Exploring a minibinder against an Actinomycetes FCD domain

The starting design is a helical minibinder of 76 residues that rests its first and third helices against an FCD domain-containing protein from Actinomycetes. Structures and outcomes here reflect computer predictions, with nothing measured at the bench.

Target: MAKVVLRLAIERGDLDWEARVRAAHHRLARTPLYAPEEGEYLSSAWSQAHRAFRRALLEGCGNPVLLDAFDRMWTASELGRRWSAHRTPDRDVADEHRQLEEATLARDADTAIDVLTRHLALTATVLAGPKTGSP

Starting design: SSEAEKELERLFFIILRGLDELLFGDGDFEEVSELMESSLDKILEIASEGDPEIVSSAKDWKNEFQKLKRALEALQ

In silico complex, binder last:
């Protein structure tokens, strides 16, 4: 049985949650994607805003164990992100995040998941290699 | 070591994508979880003679991932 935390967040989220999602998206949208001193990595400020947006989306689930697990897993991934070098695809990631916010706040879980599924597929397709692409 | 670095990069990408599929997507829980776990094991194998921060991070990830799996299994 599929267990989709985003569906749960959309089902359970209240008005305070909606406000937090909008605020987190606003900050992300205003944060520069790249910083010259960080080479091929996404900027630290953007990465932090991106984490905050993803967390805000899930906060509607009302499950503190899952949210704590998200925080710990994301922190553990930061070293791997420094270790992996990859080109960010030339695509409109900001528009993808806007669509995700819009569908989430419309409580349209199917559309929200579909936006994210297309986002993941595009990332995999753009990354080189006939197998699983690298970053 | 350049080959090892590229393989580590690929494995970390698989794990990050898997996390997104479990939390935000409709990915098959067992299939995605197995891929992430095998990728973590391979990271540990490759990094065992190299960077202790990578080894420590991968071990922490494995431990926290087991907690996430239990929480997702309990999710109603």
């Amino acid at each position: 049985m599929a267990k989709v935390v985003l569906r749960l967040a959309i089902e359970r989220g209240d008005l305070d949650w909606e406000a937090r999602v909008r605020a987190a998206h606003h900050r992300l949208a205003r944060t520069p994607l790249y910083a010259p001193e960080e080479g091929e990595y996404l900027s630290s400020a953007w990465s932090q805003a991106h984490r905050a947006f993803r967390r805000a989306l899930l906060e509607g689930c009302g499950n503190p164990v899952l949210l704590d697990a998200f925080d710990r897993m994301w922190t553990a991934s930061e070293l791997g992100r420094r270790w992996s070098a990859h080109r960010t695809p030339d695509r409109d990631v900001a528009d993808e995040h806007r669509q995700l916010e819009e569908a989430t706040l419309a409580r349209d879980a199917d559309t929200a998941i579909d936006v994210l599924t297309r986002h993941l597929a595009l990332t995999a397709t753009v990354l080189a290699g006939p197998k699983t692409g690298s970053p | 070591s350049s080959e090892a670095e590229k393989e580590l990069e690929r494995l970390f990408f698989i794990i990050l994508r898997g996390l997104d599929e479990l939390l935000f997507g409709d990915g098959d829980f067992e299939e995605v979880s197995e891929l992430m776990e095998s990728s973590l094991d391979k990271i540990l194998e490759i990094a065992s003679e190299g960077d202790p921060e990578i080894v420590s991070s991968a071990k922490d990830w494995k431990n926290e991932f087991q907690k996430l799996k239990r929480a997702l299994e309990a999710l109603q």

On the binder's first helix, Leu8 meets the target's Trp83, Asp20 forms a salt bridge with the target's Arg54, and Leu23 and Phe24 settle into a leucine-rich patch. The binder's third helix covers the target's Leu66, Met73 and Ala76. Every mutation is in the binder.

Trial 1. What does Phe13Arg + Asp20Gln do to the starting design?

Result: The calculation strongly disfavors the pair. Phe13 originally touches the target's Thr123 and Leu127, while Asp20 pairs with its Arg54; the variant cannot be placed reliably. Losing that charge pair is a plausible cause, but the mutations are not separated here.

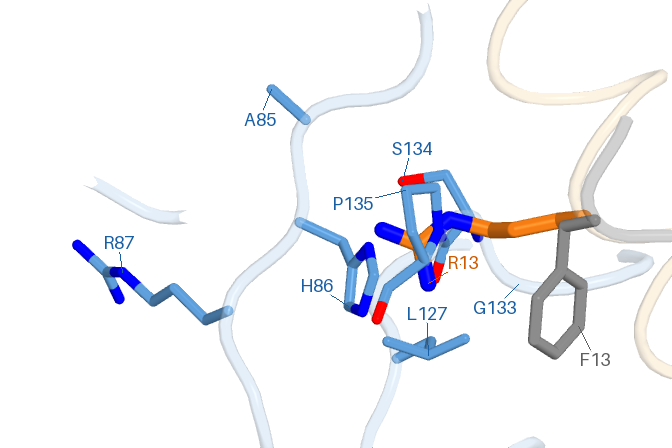
Phe13Arg overlaid on the earlier pose near target Arg87 and Leu127, with the old side chain gray, the new one orange and target residues blue. Dashes in these pictures mark polar contacts in a single prediction; the discussion ignores those that don't recur across predictions.

Trial 2. How does Leu19Gln, on the first helix, fare?

Result: The modelled interaction gets much stronger, and this becomes the running best. Both side chains touch the target's Met73. Elsewhere, binder Phe13 gains target Arg87 and Thr88, and binder Trp61 gains target Gly80, while binder Leu16 leaves target Ser77. A polar amide may let the helices settle better, though no new hydrogen bond explains the gain.

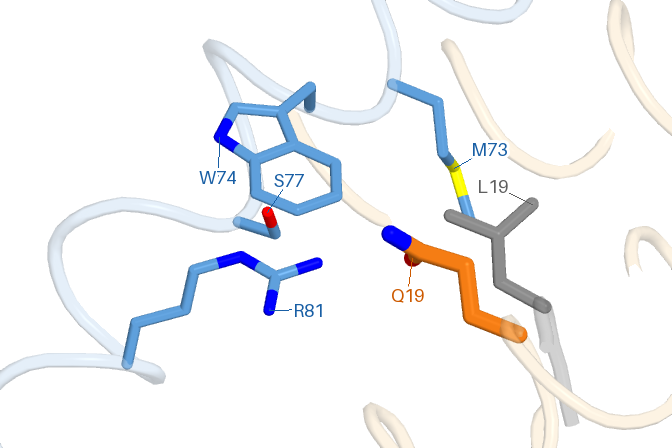
Leu19Gln beside target Met73, Trp74, Ser77 and Arg81.

Trial 3. What happens with Phe13Arg alone?

Result: The prediction is essentially unchanged, so Phe13 stays. The ring now lies against the target's Ser84, Arg87 and Thr88. Arginine instead touches Ser84 and Leu127 and hydrogen-bonds to the Ser84 backbone, apparently an even trade. This casts suspicion on Asp20Gln in trial 1, although the background differs.

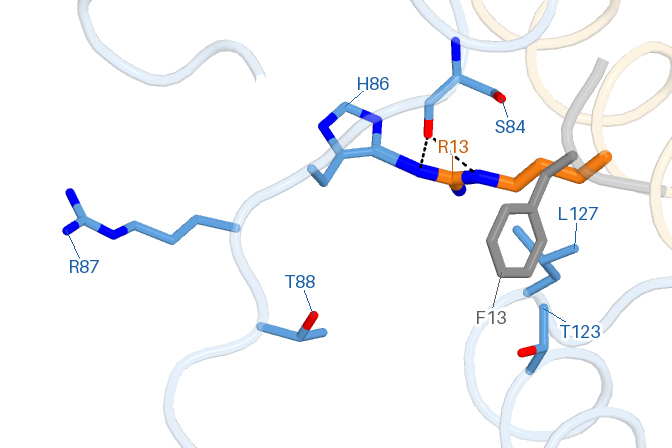
Phe13Arg among target Ser84, Arg87, Thr88 and Leu127.

Trial 4. What about Glu7His, early in the first helix?

Result: It is expected to hurt badly and is dropped. Glu7 has no lasting contact with the target, yet histidine leaves the binding position uncertain. The contacts offer no explanation.

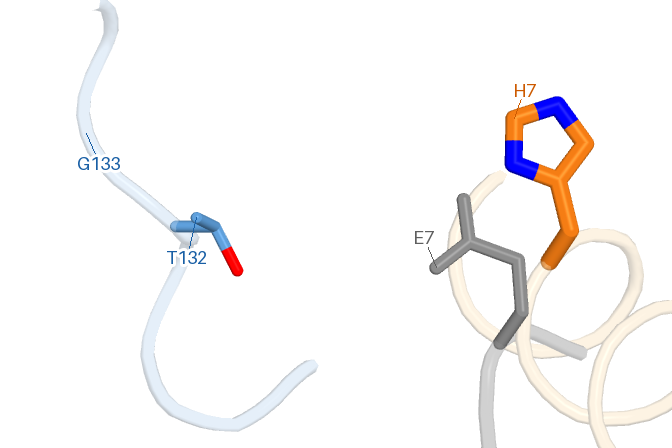
Glu7His near target Thr132 and Gly133.

Trial 5. How does Phe24His, at the helix's far end, compare?

Result: The running best stands, as this is heavily disfavored by the calculation. Phe24 nestles among the target's Leu6, Arg54, Leu57, Leu58, Phe70 and Leu116, whereas the histidine variant finds no dependable placement. A smaller, more polar ring probably suits this greasy pocket poorly.

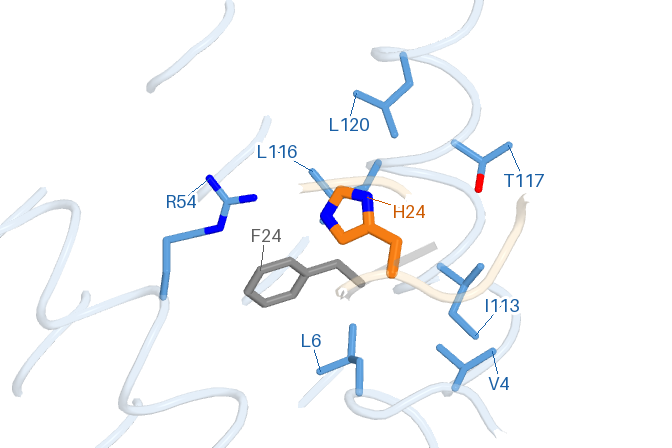
Phe24His overlaid on the earlier pose, with target Leu6, Arg54 and Leu116.

Trial 6. What follows from the charge reversal Arg10Glu?

Result: The calculation has no real preference, and Arg10 remains. Arginine touches the target's Pro130 and sits near its similarly charged Arg87. Glutamate removes that like-charge pairing but only grazes Arg87, perhaps too distantly to gain anything.

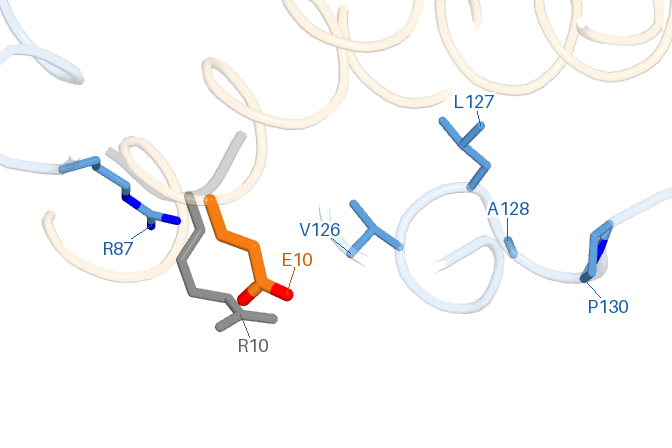
Arg10Glu near target Arg87 and Pro130.

Trial 7. What does Phe13His do?

Result: The modelled interaction holds about level, and the mutation is not kept. Histidine touches the target's Leu127 in place of Ser84, Arg87 and Thr88, and binder Trp61 loses target Gly80. Position 13 seems to have alternative resting places.

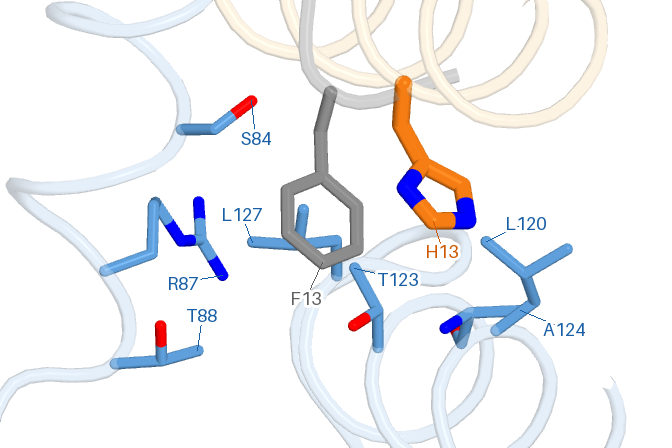
Phe13His with target Ser84, Arg87, Thr88 and Leu127.

Trial 8. How does Asp28Phe, in the loop after the first helix, turn out?

Result: The modelled interaction gets much weaker, so Asp28 stays. Neither side chain steadily touches the target, but the binder moves. Its Glu5 and Leu8 lose target Trp83, its Phe13 trades target Arg87 for Ala124, and its Leu75 gains target Leu66. Aspartate may help shape the loop.

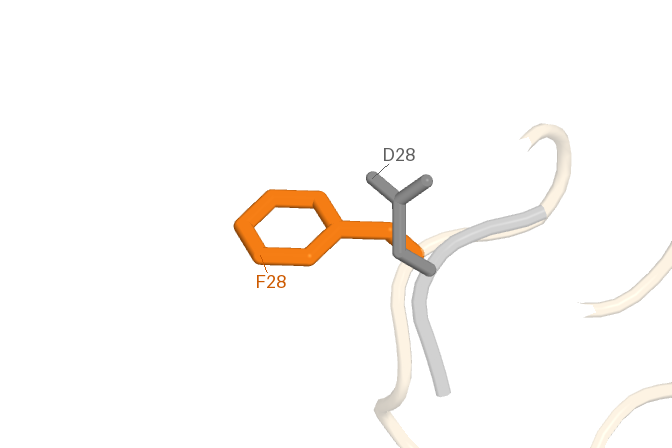
Asp28Phe with the old binder overlaid on the new pose and no target residue near enough to draw.

Trial 9. What is the effect of Glu21Asp + Leu23Ala?

Result: Together they are expected to hurt considerably, and neither is retained. Position 21 only brushes the target's Leu120 either way. Ala23 still touches target Leu58 and Phe70, and its backbone hydrogen-bonds to Val5 as well as Leu6. Alanine fills less space and aspartate is a poorer helix former, so either could be responsible.

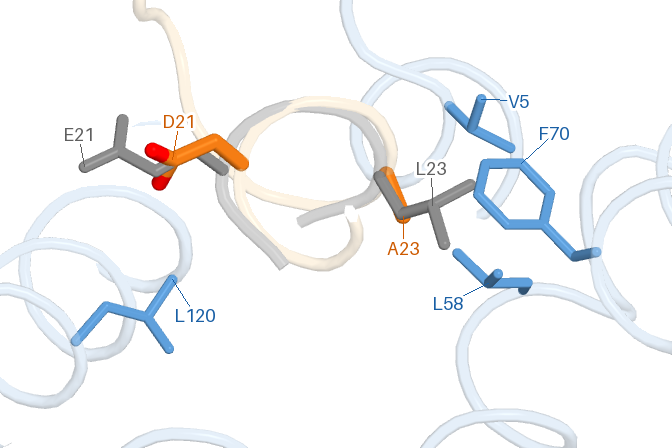
Glu21Asp + Leu23Ala with target Val5, Leu58, Phe70 and Leu120.

Trial 10. What about Glu64Tyr, on the third helix?

Result: The calculation strongly disfavors it, and Glu64 remains. Glutamate lies against the target's Arg72, Met73 and Ala76; with tyrosine, no trustworthy arrangement emerges. The ring may crowd this surface, and it removes a negative charge beside Arg72.

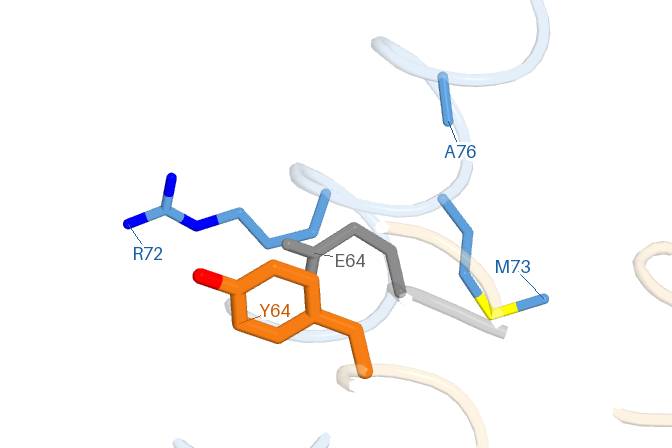
Glu64Tyr facing target Arg72, Met73 and Ala76.

Trial 11. How does Glu5Arg + Phe24Tyr fare?

Result: The pair is favored by the calculation and becomes the running best. Position 5 touches the target's Trp83 before and after. Tyr24 loses target Phe70 but keeps the other pocket contacts and adds a hydrogen bond to the Arg54 backbone, while binder Asp20 gains target Leu116. The new bond could help, as could arginine's positive charge beside an aromatic ring; the credit cannot be divided.

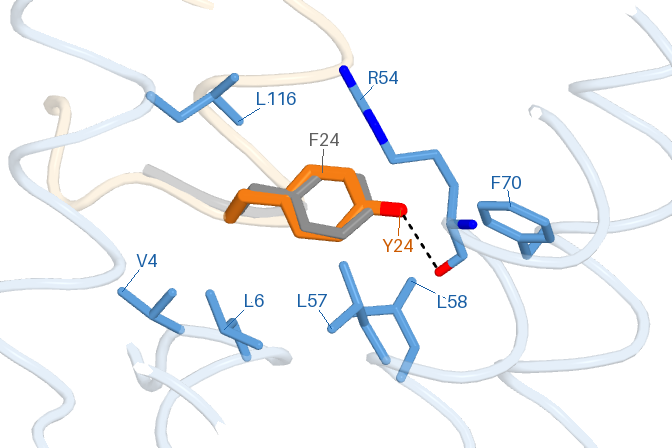
Phe24Tyr among target Leu6, Arg54, Leu57, Leu58, Phe70 and Leu116.

Trial 12. What does shortening a side chain with Glu9Asp do?

Result: It is expected to make little difference, so Glu9 stays. Glutamate touches the target's Trp83 and Arg87. Aspartate gives up Trp83 but forms a salt bridge with Arg87, and the two effects may cancel.

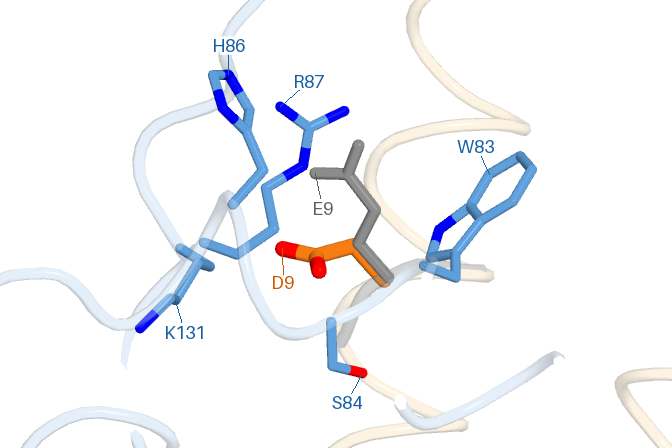
Glu9Asp beside target Trp83 and Arg87.

Trial 13. How does Arg5Phe compare?

Result: The modelled interaction gets weaker, and Arg5 is retained. Both residues touch the target's Trp83, so the contacts alone do not explain it. Arginine's charge or flexibility may suit this spot better than a second ring.

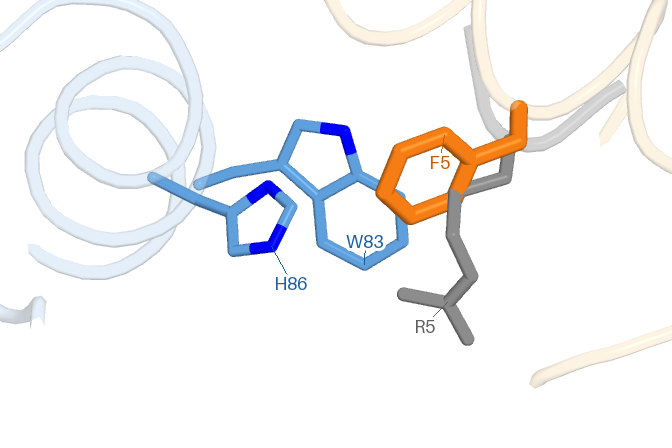
Arg5Phe near target Trp83 and His86.

Trial 14. What happens when Glu9Gln removes a charge?

Result: The prediction hardly moves, and the running best is unchanged. Glutamine keeps the target's Trp83 and loses Arg87, while binder Phe13 gains target Leu127. Negative charge appears optional at position 9.

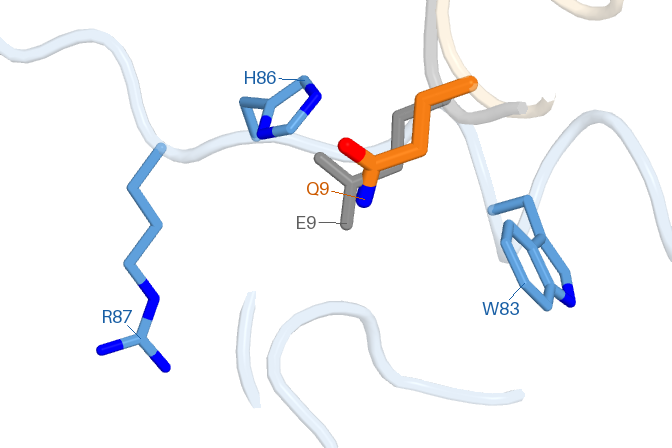
Glu9Gln with target Trp83, His86 and Arg87.

Trial 15. What about Leu16Asp, midway along the first helix?

Result: This is expected to hurt greatly and is discarded. Leucine rests against the target's Arg81, and aspartate forms a salt bridge with it. That bond probably cannot repay the loss of nonpolar contact and the cost of pulling a charge from water.

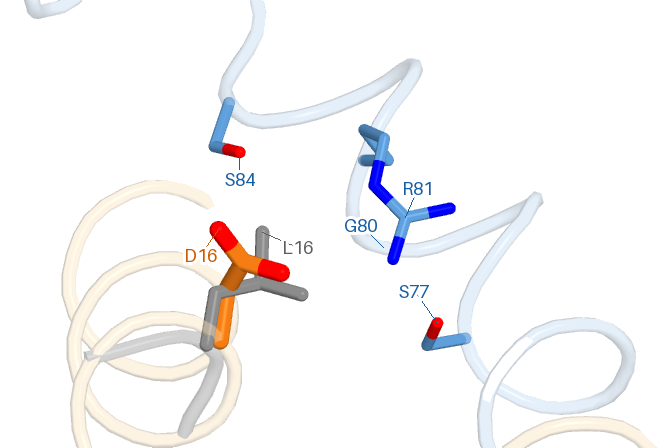
Leu16Asp with target Ser77, Gly80, Arg81 and Ser84.

Trial 16. How does Leu16Met fare at the same position?

Result: It is disfavored by the calculation, though less severely, so Leu16 stays. Methionine keeps the target's Arg81 and also reaches Ser77 and Gly80. Wider contact need not mean a better fit; taken with trial 15, this suggests that leucine's branched shape matters along with its nonpolar character.

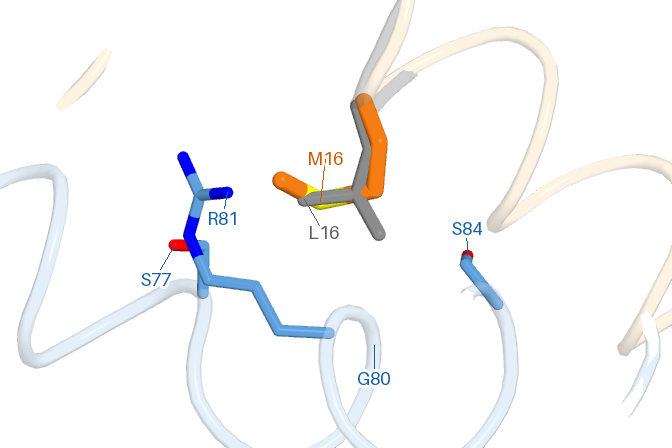
Leu16Met with target Ser77, Gly80, Arg81 and Ser84.

Trial 17. What does Asp20Glu + Tyr24Phe do?

Result: The modelled interaction weakens, and neither mutation is kept. Glu20 preserves the salt bridge with the target's Arg54 but touches Leu120 instead of Leu116. Phe24 holds the pocket without the hydrogen bond to the Arg54 backbone. This fits a useful role for the tyrosine hydroxyl, but the longer acid could also be at fault.

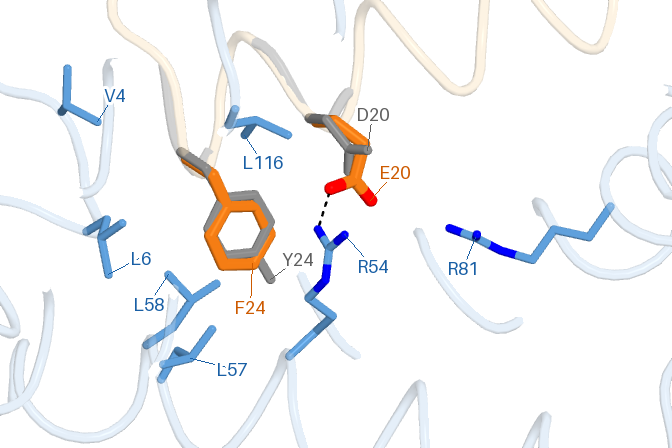
Asp20Glu + Tyr24Phe near target Leu6, Arg54, Leu58 and Leu116.

Trial 18. How does Phe29Leu, on the second helix, turn out?

Result: It is expected to help and becomes the running best. Neither residue makes steady contact with the target, although binder Phe13 gains target Leu127. The benefit is presumably indirect, perhaps through the fit between the binder's own helices.

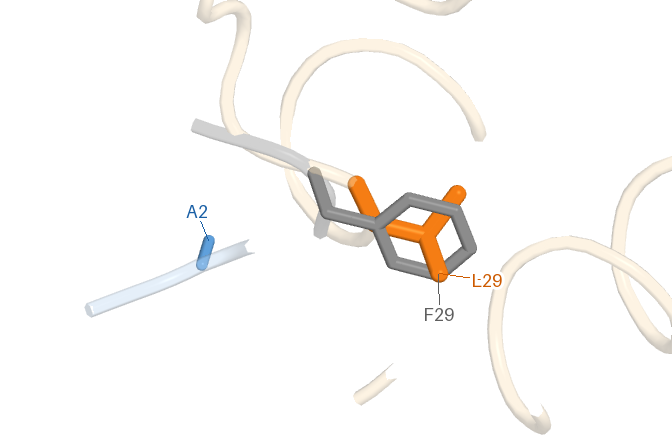
Phe29Leu near target Ala2.

The overall best design carries Glu5Arg + Leu19Gln + Phe24Tyr + Phe29Leu. Its interface is confidently predicted, and the calculation strongly favors it over the start.

Final design: SSEARKELERLFFIILRGQDELLYGDGDLEEVSELMESSLDKILEIASEGDPEIVSSAKDWKNEFQKLKRALEALQ

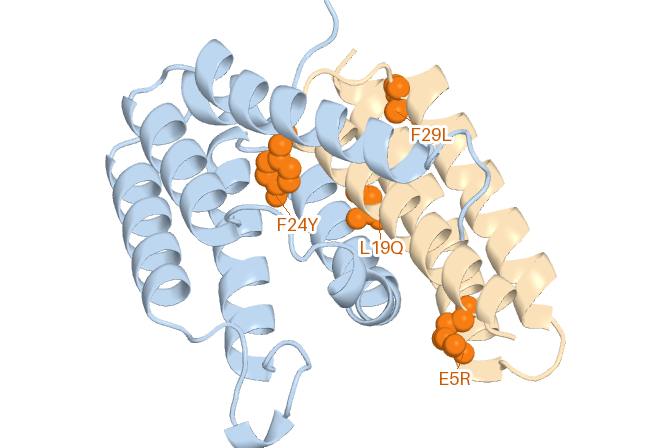
The final complex, with the target pale blue, the binder pale orange and side chains that differ from the start as orange spheres.

For this target, the predictions favor a first helix anchored by a large aromatic ring at binder position 24, in the pocket of target Leu6, Leu57, Leu58 and Leu116. Tyrosine there can also bond to the target's Arg54 backbone. The best design pairs it with Leu23 and with Asp20 opposite target Arg54, though those positions were only changed alongside others. Further along, the predictions prefer binder Leu16 against target Arg81, Gln19 beside target Met73, and Arg5 rather than phenylalanine at target Trp83. On the third helix, they favor keeping Glu64 by target Arg72.

Binder positions 9, 10 and 13 tolerate the polar or charged replacements tried. The predictions argue against histidine in the position 24 pocket, a charge at 16 even with a salt bridge, and a bulky ring at 64. Residues outside the interface matter too, with Glu7, Asp28 and Leu29 each favored over the alternative examined.